# Nanobody substitutions at the surface of RsfS

A tryptophan on a β-strand is the most distinctive residue of the site studied here on the target, the ribosomal silencing factor RsfS from Planctomycetota. All structures and effects on binding were computed, and are best read as plausible estimates rather than measurements.

Target sequence: MVEKQVMDNKEFAFEAAKIAAGLNCTDVKVVDLRGKSPATEFFVIATSTSARQSRTVADDIDDFAEEAGHARYGRAGYDIGRWILLDYVDVVVHVFDAESRDYYQLESLWGDAKEYAVAE

Starting nanobody: QVQLQESGGGLVQPGGSLRLSCAASGSTISDPYLGWYRQAPGKQREPVAISLYRGLAFYAEPVKGRFTISRDNAQNKVYLQMNSLKPEDTAVYYCWLLGLDDDDPSWGQGTQVTVSS

Predicted structure:
């Protein structure tokens, strides 16, 4: 029996992004914050079309995170589903509806950090 | 619904310092994610600092090294220490809370910060 290994943070971030993209989220990005912030290494940002879709994306990412050895440190906004935050310490996932993503301007925080667009 | 009230804004000269305070009622600030946003005249509201549950924070590039967010859970308050203030920091500053699994994020009413000689 092989013990489960902890997935690399960058790989985990990209796999989480692919899950969101595969569930029809749009404008899916991985943001590389290494060297920009000591708080975390990557953000994953995705836009969903409904609160139900957001919760499904969050659930699937969380299931994958458990398999990948990334315990969830915190979660916010799940029931409302307009901005769901999943905190895995070195990777933080943000699932927004389109209105909330534009309204909160979270993306302005990282200035010139490297971003990777992710498709299915 | 959480009620948030900011204080500590005012007029200050460039290079000066201010400490903003945000008092919460109706819930505790031990909720995992809170922060400060600002809105300058004619601009869209933007995040300034977001505090993670672990006590670590993200800062917008223009304020890194100059601003520090902190919490006092015992007094149910969050703070923004603003040093080396510049005219471009002139804005209304809003306290903000992303509550666990209940309602949309809560906002304070805002406090004006004006940096001018």
């Amino acid at each position: 029996m092989v013990e489960k290994q902890v997935m690399d943070n960058k790989e985990f971030a990209f796999e989480a992004a692919k899950i969101a993209a595969g569930l029809n989220c749009t404008d899916v990005k991985v943001v590389d914050l290494r060297g920009k912030s000591p708080a975390t290494e990557f953000f994953v940002i995705a836009t969903s079309t409904s609160a139900r879709q957001s919760r499904t994306v969050a659930d699937d990412i969380d299931d994958f995170a458990e398999e990948a050895g990334h315990a969830r440190y915190g979660r916010a906004g799940y029931d409302i589903g307009r901005w769901i935050l999943l905190d895995y310490v070195d990777v933080v996932v943000h699932v927004f509806d389109a209105e909330s993503r534009d309204y909160y301007q979270l993306e302005s925080l990282w200035g010139d950090a490297k971003e990777y667009a992710v498709a299915e | 619904q959480v009620q948030l009230q900011e204080s500590g804004g005012g007029l200050v000269q460039p290079g000066g310092s201010l400490r903003l305070s945000c008092a919460a009622s109706g819930s505790t600030i031990s909720d995992p994610y809170l922060g400060w946003y600002r809105q300058a005249p004619g601009k869209q509201r933007e995040p300034v600092a977001i505090s993670l549950y672990r006590g670590l924070a993200f800062y917008a590039e223009p304020v890194k090294g100059r601003f520090t967010i902190s919490r006092d859970n015992a007094q149910n308050k969050v703070y923004l220490q603003m040093n080396s203030l510049k005219p471009e920091d002139t804005a209304v500053y809003y306290c903000w809370l992303l509550g666990l699994d209940d309602d949309d994020p809560s906002w304070g009413q805002g406090t004006q910060v004006t940096v001018s000689s």

Numbering is sequential along each chain, with no antibody scheme, and residues belong to the binder unless labelled as the target's. The tryptophan, target W83, initially lay against W96 and L98 of CDR3. CDR2 reached target A39, F43 and Y73, while the framework met helical target residues Y103, Y104 and L109. Each step modified the best design so far, the incumbent.

## 1. Y53→L/A57→V

Predicted affinity after Y53→L/A57→V, both in CDR2, stood about level with that of the starting design, which remained the incumbent. Leucine preserved the tyrosine's contact with target Y73, suggesting that a ring was unnecessary there. A57 had only grazed target S37 and A39, and valine found no lasting partner.

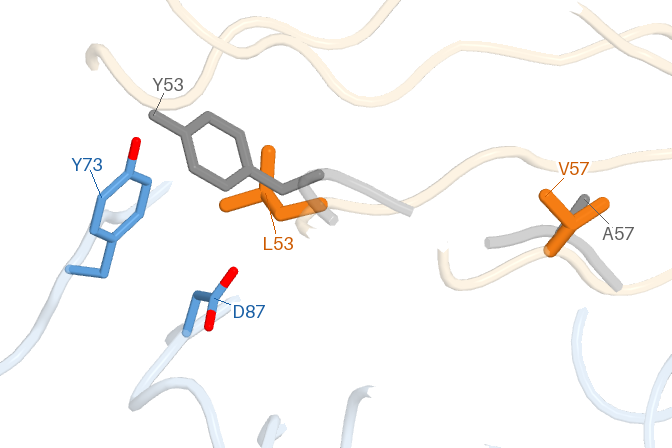
Y53→L/A57→V near target Y73 and D87, with the old binder laid onto the new pose, old side chains gray, new ones orange and target residues blue. In every panel, a dashed line is a polar contact in that particular model; the text follows the consensus of the predictions, so the two can differ.

## 2. F58→L/D102→A

Computed against the incumbent, F58→L/D102→A was positive for binding, and both substitutions were carried forward. In CDR2, leucine kept the phenylalanine's hydrophobic contacts with target L33, F43 and L109. In CDR3, D102 had scarcely reached target I80, whereas A102 formed a backbone hydrogen bond with target G77, and D101 gained another with target R75. Removing a charge near target D79 may have let the loop settle, although neither substitution was tested alone.

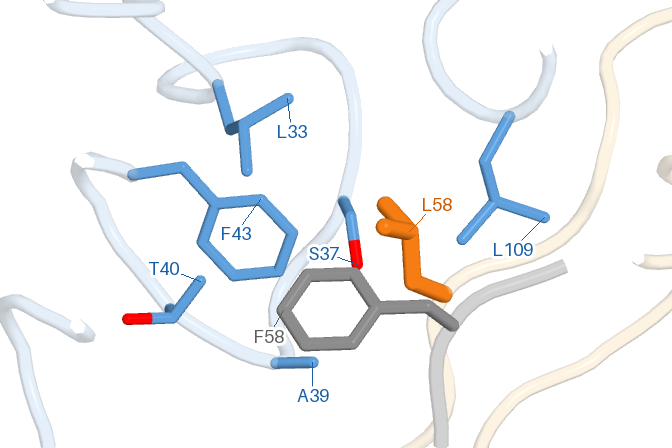
F58→L among target L33, F43 and L109.

## 3. L56→Y/A102→E

The L56→Y/A102→E variant was predicted to bind worse and was set aside. In CDR2, tyrosine loosened the leucine's contact with target A39. With glutamate at 102, both newly acquired backbone hydrogen bonds disappeared, consistent with an acidic side chain being unfavorable at this point in CDR3.

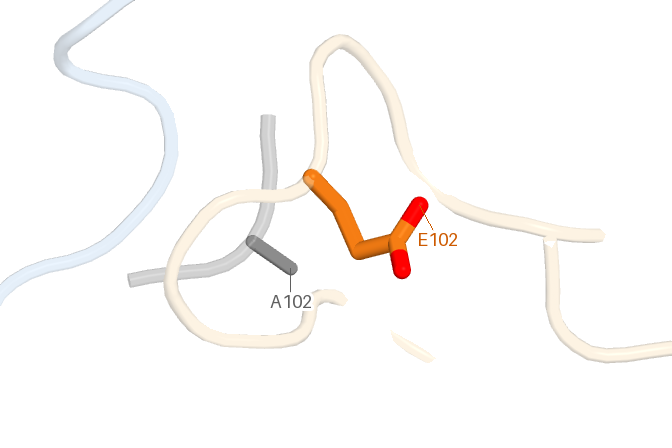
A102→E, with no target residue close enough to be drawn.

## 4. Y53→V/G99→K

With Y53→V/G99→K, modelled engagement with the target remained about steady, and the incumbent stayed. Valine retained the contact with target Y73 but not target V89, which R54 took up along with a salt bridge to target D87. In CDR3, lysine merely brushed target A76, as glycine had.

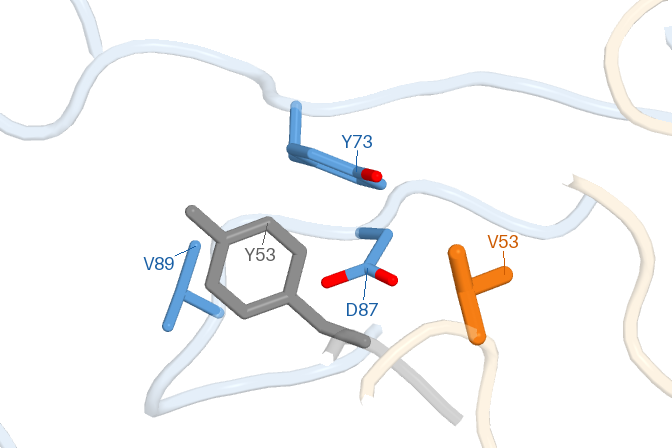
Y53→V near target Y73, D87 and V89.

## 5. Y33→F/P105→L

Predicted affinity after Y33→F/P105→L fell below that of the incumbent. In CDR1, phenylalanine still touched target L85 but lacked the hydroxyl to hydrogen-bond with target D87. In CDR3, proline had rested against target W83 and Y104, and leucine held neither. Either loss could have explained the decline.

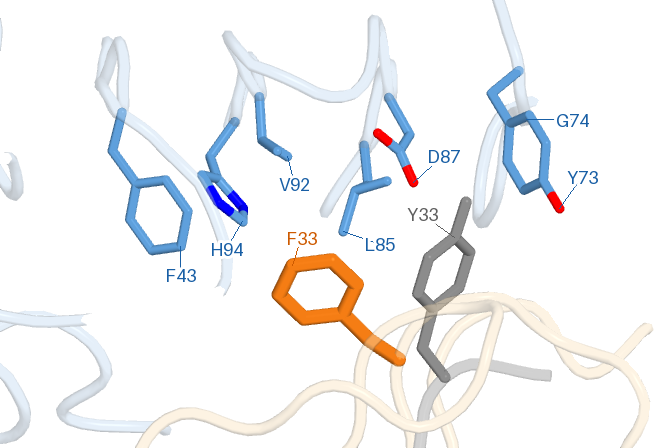
Y33→F near target L85, D87 and H94.

## 6. L52→D/L100→F

The computed effect of L52→D/L100→F on binding was positive, and this variant became the incumbent. L100 had only skimmed target G74 and R75, whereas phenylalanine lay across target Y73, G74, R75 and D87. A flat ring plausibly suited the strand surface left open by the glycine. In CDR2, aspartate gave up the leucine's contacts with target A39 and F43, while Y53 and R54 gained hydrogen bonds to target D87 and T40, respectively, so the ring could not take sole credit.

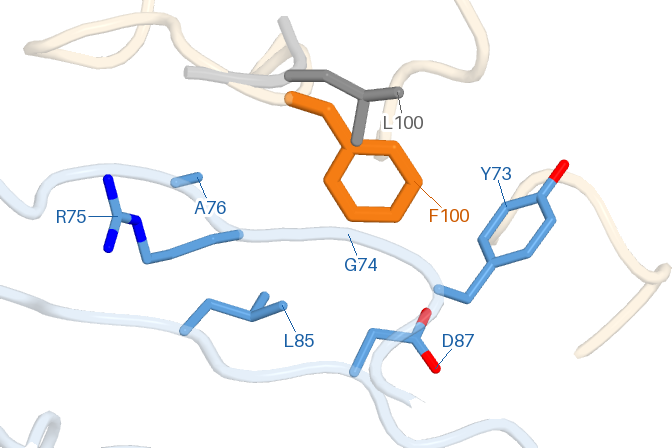
L100→F beside target Y73, G74, R75 and D87.

## 7. L56→F/L58→T

The interface of the L56→F/L58→T variant was predicted to be weaker, and the incumbent stayed. F56 reached target S37, P38 and W110, where leucine had made little contact, and T58 added a hydrogen bond to the backbone of target L109. However, R54 lost its contacts with target D87 and V89. The new contacts may have come at the cost of displacing CDR2.

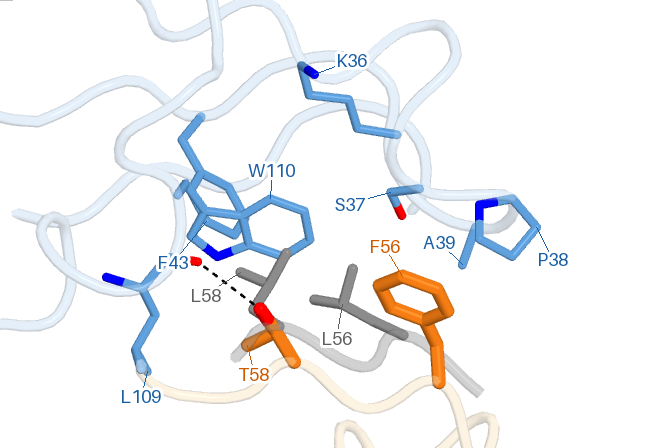
L56→F/L58→T near target S37, P38, L109 and W110.

## 8. W96→Y/P105→D

Under W96→Y/P105→D, both in CDR3, modelled engagement faded sharply. Tyrosine still met target W83, though with a smaller ring, while aspartate abandoned the proline's contact with target Y104. The backbone hydrogen bonds to target R75 and G77 also vanished, suggesting that changes at the loop's base had disturbed its tip.

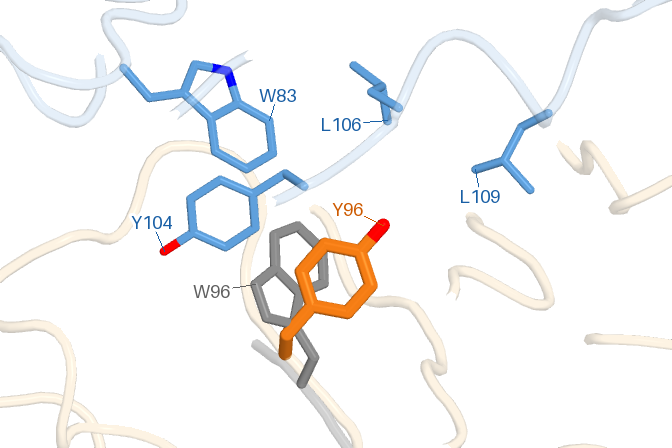
W96→Y near target W83, Y104 and L109.

## 9. R54→G/P105→L

Predicted affinity after R54→G/P105→L stood far below that of the incumbent. Arginine had linked CDR2 to target A39, T40, D87 and V89 through nonpolar contact, hydrogen bonds and a salt bridge, and glycine replaced almost none of this. L105 did touch target W83 and Y104 this time, which made arginine the likelier loss, although proline's rigidity may also have mattered.

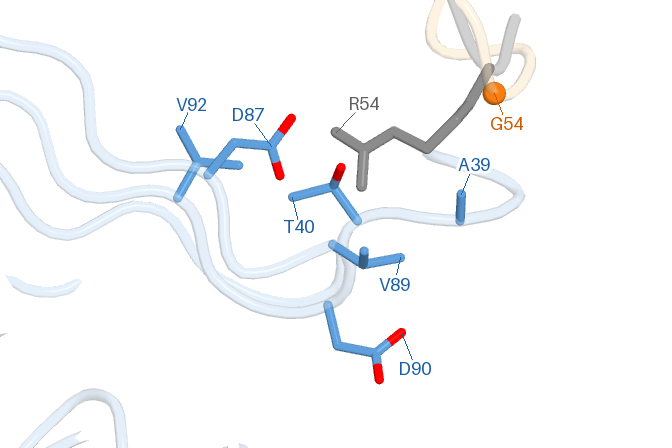
R54→G near target A39, T40, D87 and V89.

## 10. L58→F/D103→N

Computed against the incumbent, L58→F/D103→N was negative for binding. Phenylalanine added contact with target F43, and in CDR3 asparagine replaced a like-charge approach to target D79 with a hydrogen bond to its backbone. Both looked favorable locally. R54 lost its salt bridge to target D87, but the contacts did not clearly explain the result.

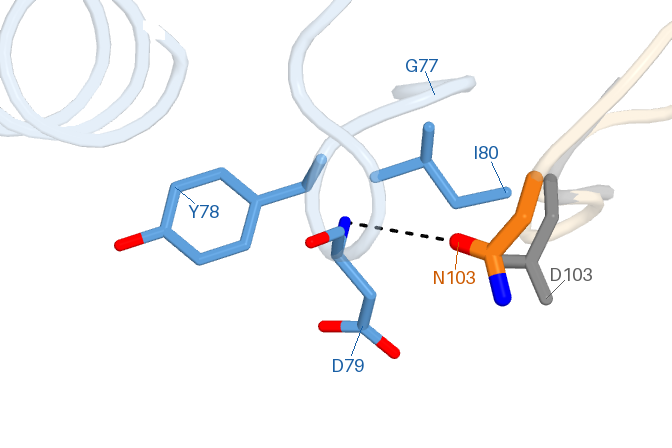
D103→N beside target D79 and I80.

## 11. Y33→W/F100→A

The Y33→W/F100→A variant was predicted to bind far worse. Tryptophan kept the hydrogen bond to target D87 and extended to target F43 and V92, whereas alanine surrendered nearly all the strand surface that F100 had covered. The missing ring was the more evident cause, though crowding by tryptophan could not be excluded.

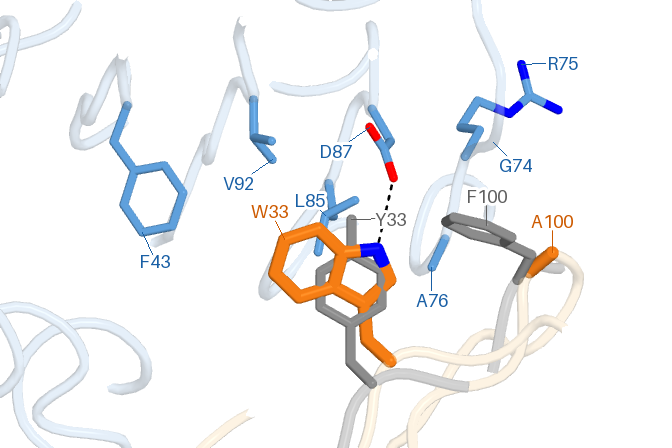
Y33→W/F100→A near target F43, R75, L85 and D87.

## 12. P32→A/D101→G

Modelled engagement after P32→A/D101→G remained about steady, leaving the incumbent in place. Position 32 in CDR1 made no persistent contact in either form. Glycine preserved the hydrogen bond from 101 to target R75, as expected for a bond between backbones. R54 again lost its salt bridge to target D87, which suggested that this pairing alone was not decisive.

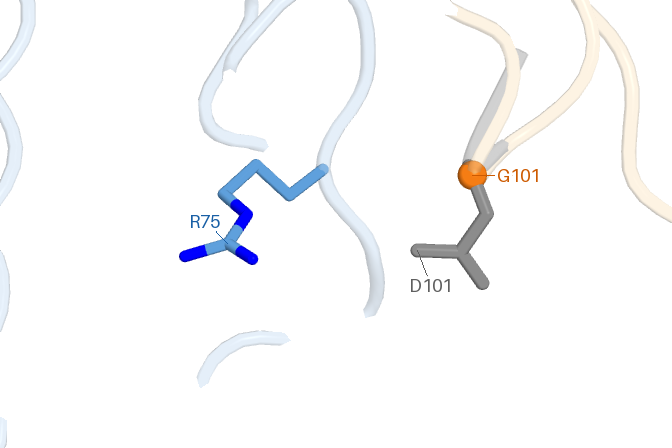
D101→G beside target R75.

## 13. Y53→I/F100→L

Predicted affinity after Y53→I/F100→L dropped far below that of the incumbent. Isoleucine kept contact with target Y73 but could not hydrogen-bond to target D87, and leucine retained only target G74 from the ring's footprint. Since aliphatic residues at 53 had been tolerated earlier, the loss of F100 probably weighed more.

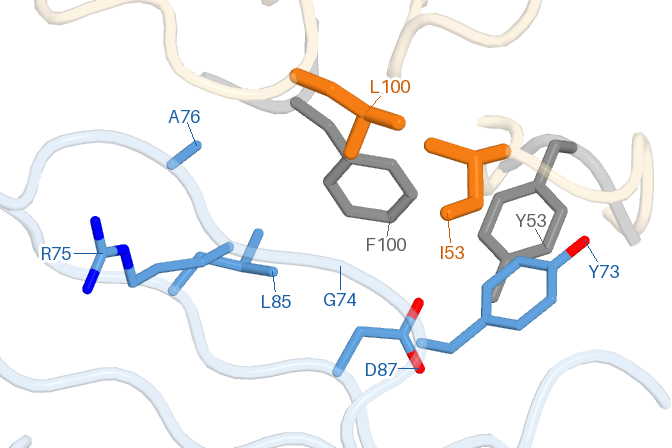
Y53→I/F100→L near target Y73, G74, R75 and D87.

## 14. Y53→D/L56→R

The computed effect of Y53→D/L56→R on binding was negative. Aspartate hydrogen-bonded to target Y73 instead of target D87, whose charge it shared. Arginine gained contact with target P38 and the backbone of target A39, but R54 lost its hydrogen bonds to target T40 and V89. As in step 7, a bulkier residue at 56 may have disturbed R54.

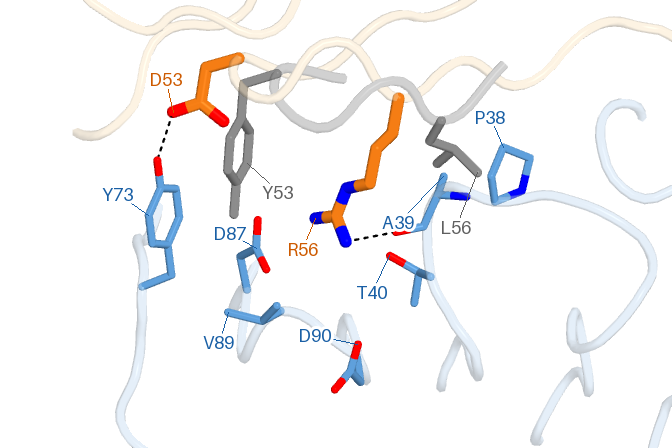
Y53→D/L56→R near target P38, A39, Y73 and D87.

## 15. Y53→L/L98→Y

The Y53→L/L98→Y variant was predicted to bind better and became the incumbent. In CDR3, L98 had touched only target A76; tyrosine also lay against target W83 and hydrogen-bonded to the backbone of target G77 and W83. L53 lost the tyrosine's contacts, and Y33 and R54 shed hydrogen bonds. The gain therefore probably came from Y98, whose ring and hydroxyl suited a site offering both aromatic surface and free backbone groups.

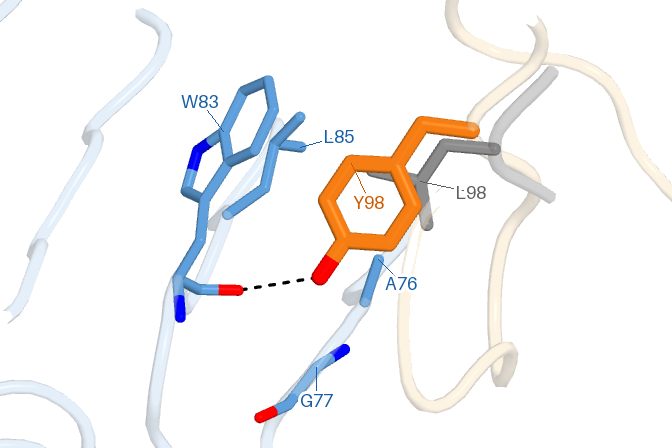
L98→Y beside target A76, G77, W83 and L85.

## 16. G99→R/D104→E

With G99→R/D104→E, both in CDR3, modelled engagement remained about steady, and neither was retained. Arginine, like glycine, only grazed target A76. The longer glutamate lost the aspartate's salt bridge to target R82 at no evident cost.

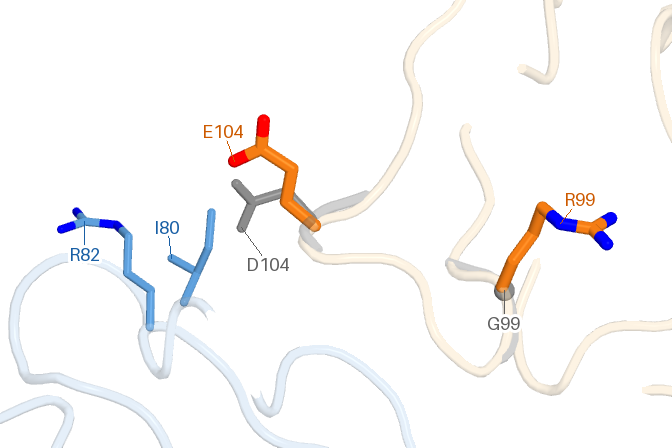
G99→R/D104→E near target I80 and R82.

## What the predictions favored

The best design overall came from step 15 and carried L52→D, Y53→L, F58→L, L98→Y, L100→F and D102→A. Its interface was modelled with confidence, and it was predicted to bind far better than the starting nanobody.

Final nanobody: QVQLQESGGGLVQPGGSLRLSCAASGSTISDPYLGWYRQAPGKQREPVAISDLRGLALYAEPVKGRFTISRDNAQNKVYLQMNSLKPEDTAVYYCWLYGFDADDPSWGQGTQVTVSS

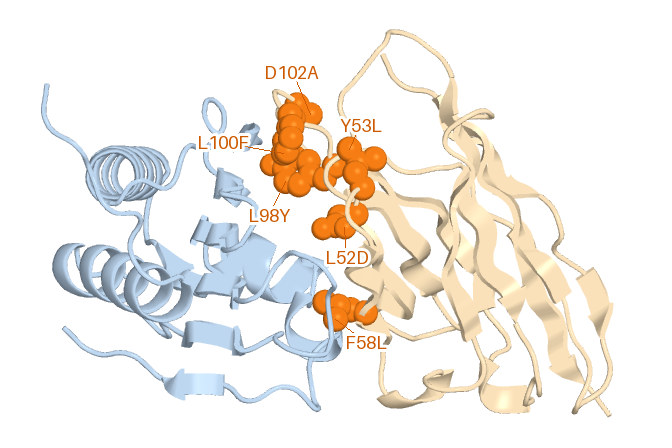
The final complex, with the target pale blue, the binder pale orange and side chains that differ from the start as orange spheres.

Because substitutions came in pairs, individual preferences remained inferences. The predictions favored aromatic CDR3 side chains on the target's strands: W96 and Y98 against target W83, and F100 over target Y73, G74 and R75. They also favored alanine at 102, with the loop's backbone bonded to target R75 and G77, and proline at 105 against target W83 and Y104.

Elsewhere, the favored arrangement placed Y33 on target F43 and L85, the long, basic R54 among target A39, D87 and V89, and L58 on target L109. Framework residues Y37, P47, I50 and W107, never varied, covered the target's helical patch. Positions 32, 99, 101 and 104 appeared tolerant, and 53 could accept leucine or valine.

The changes to avoid, judging by predicted binding, were a smaller residue at 54, 96 or 100, a bulkier one at 56, an acid at 102, and replacement of Y33, L58 or P105.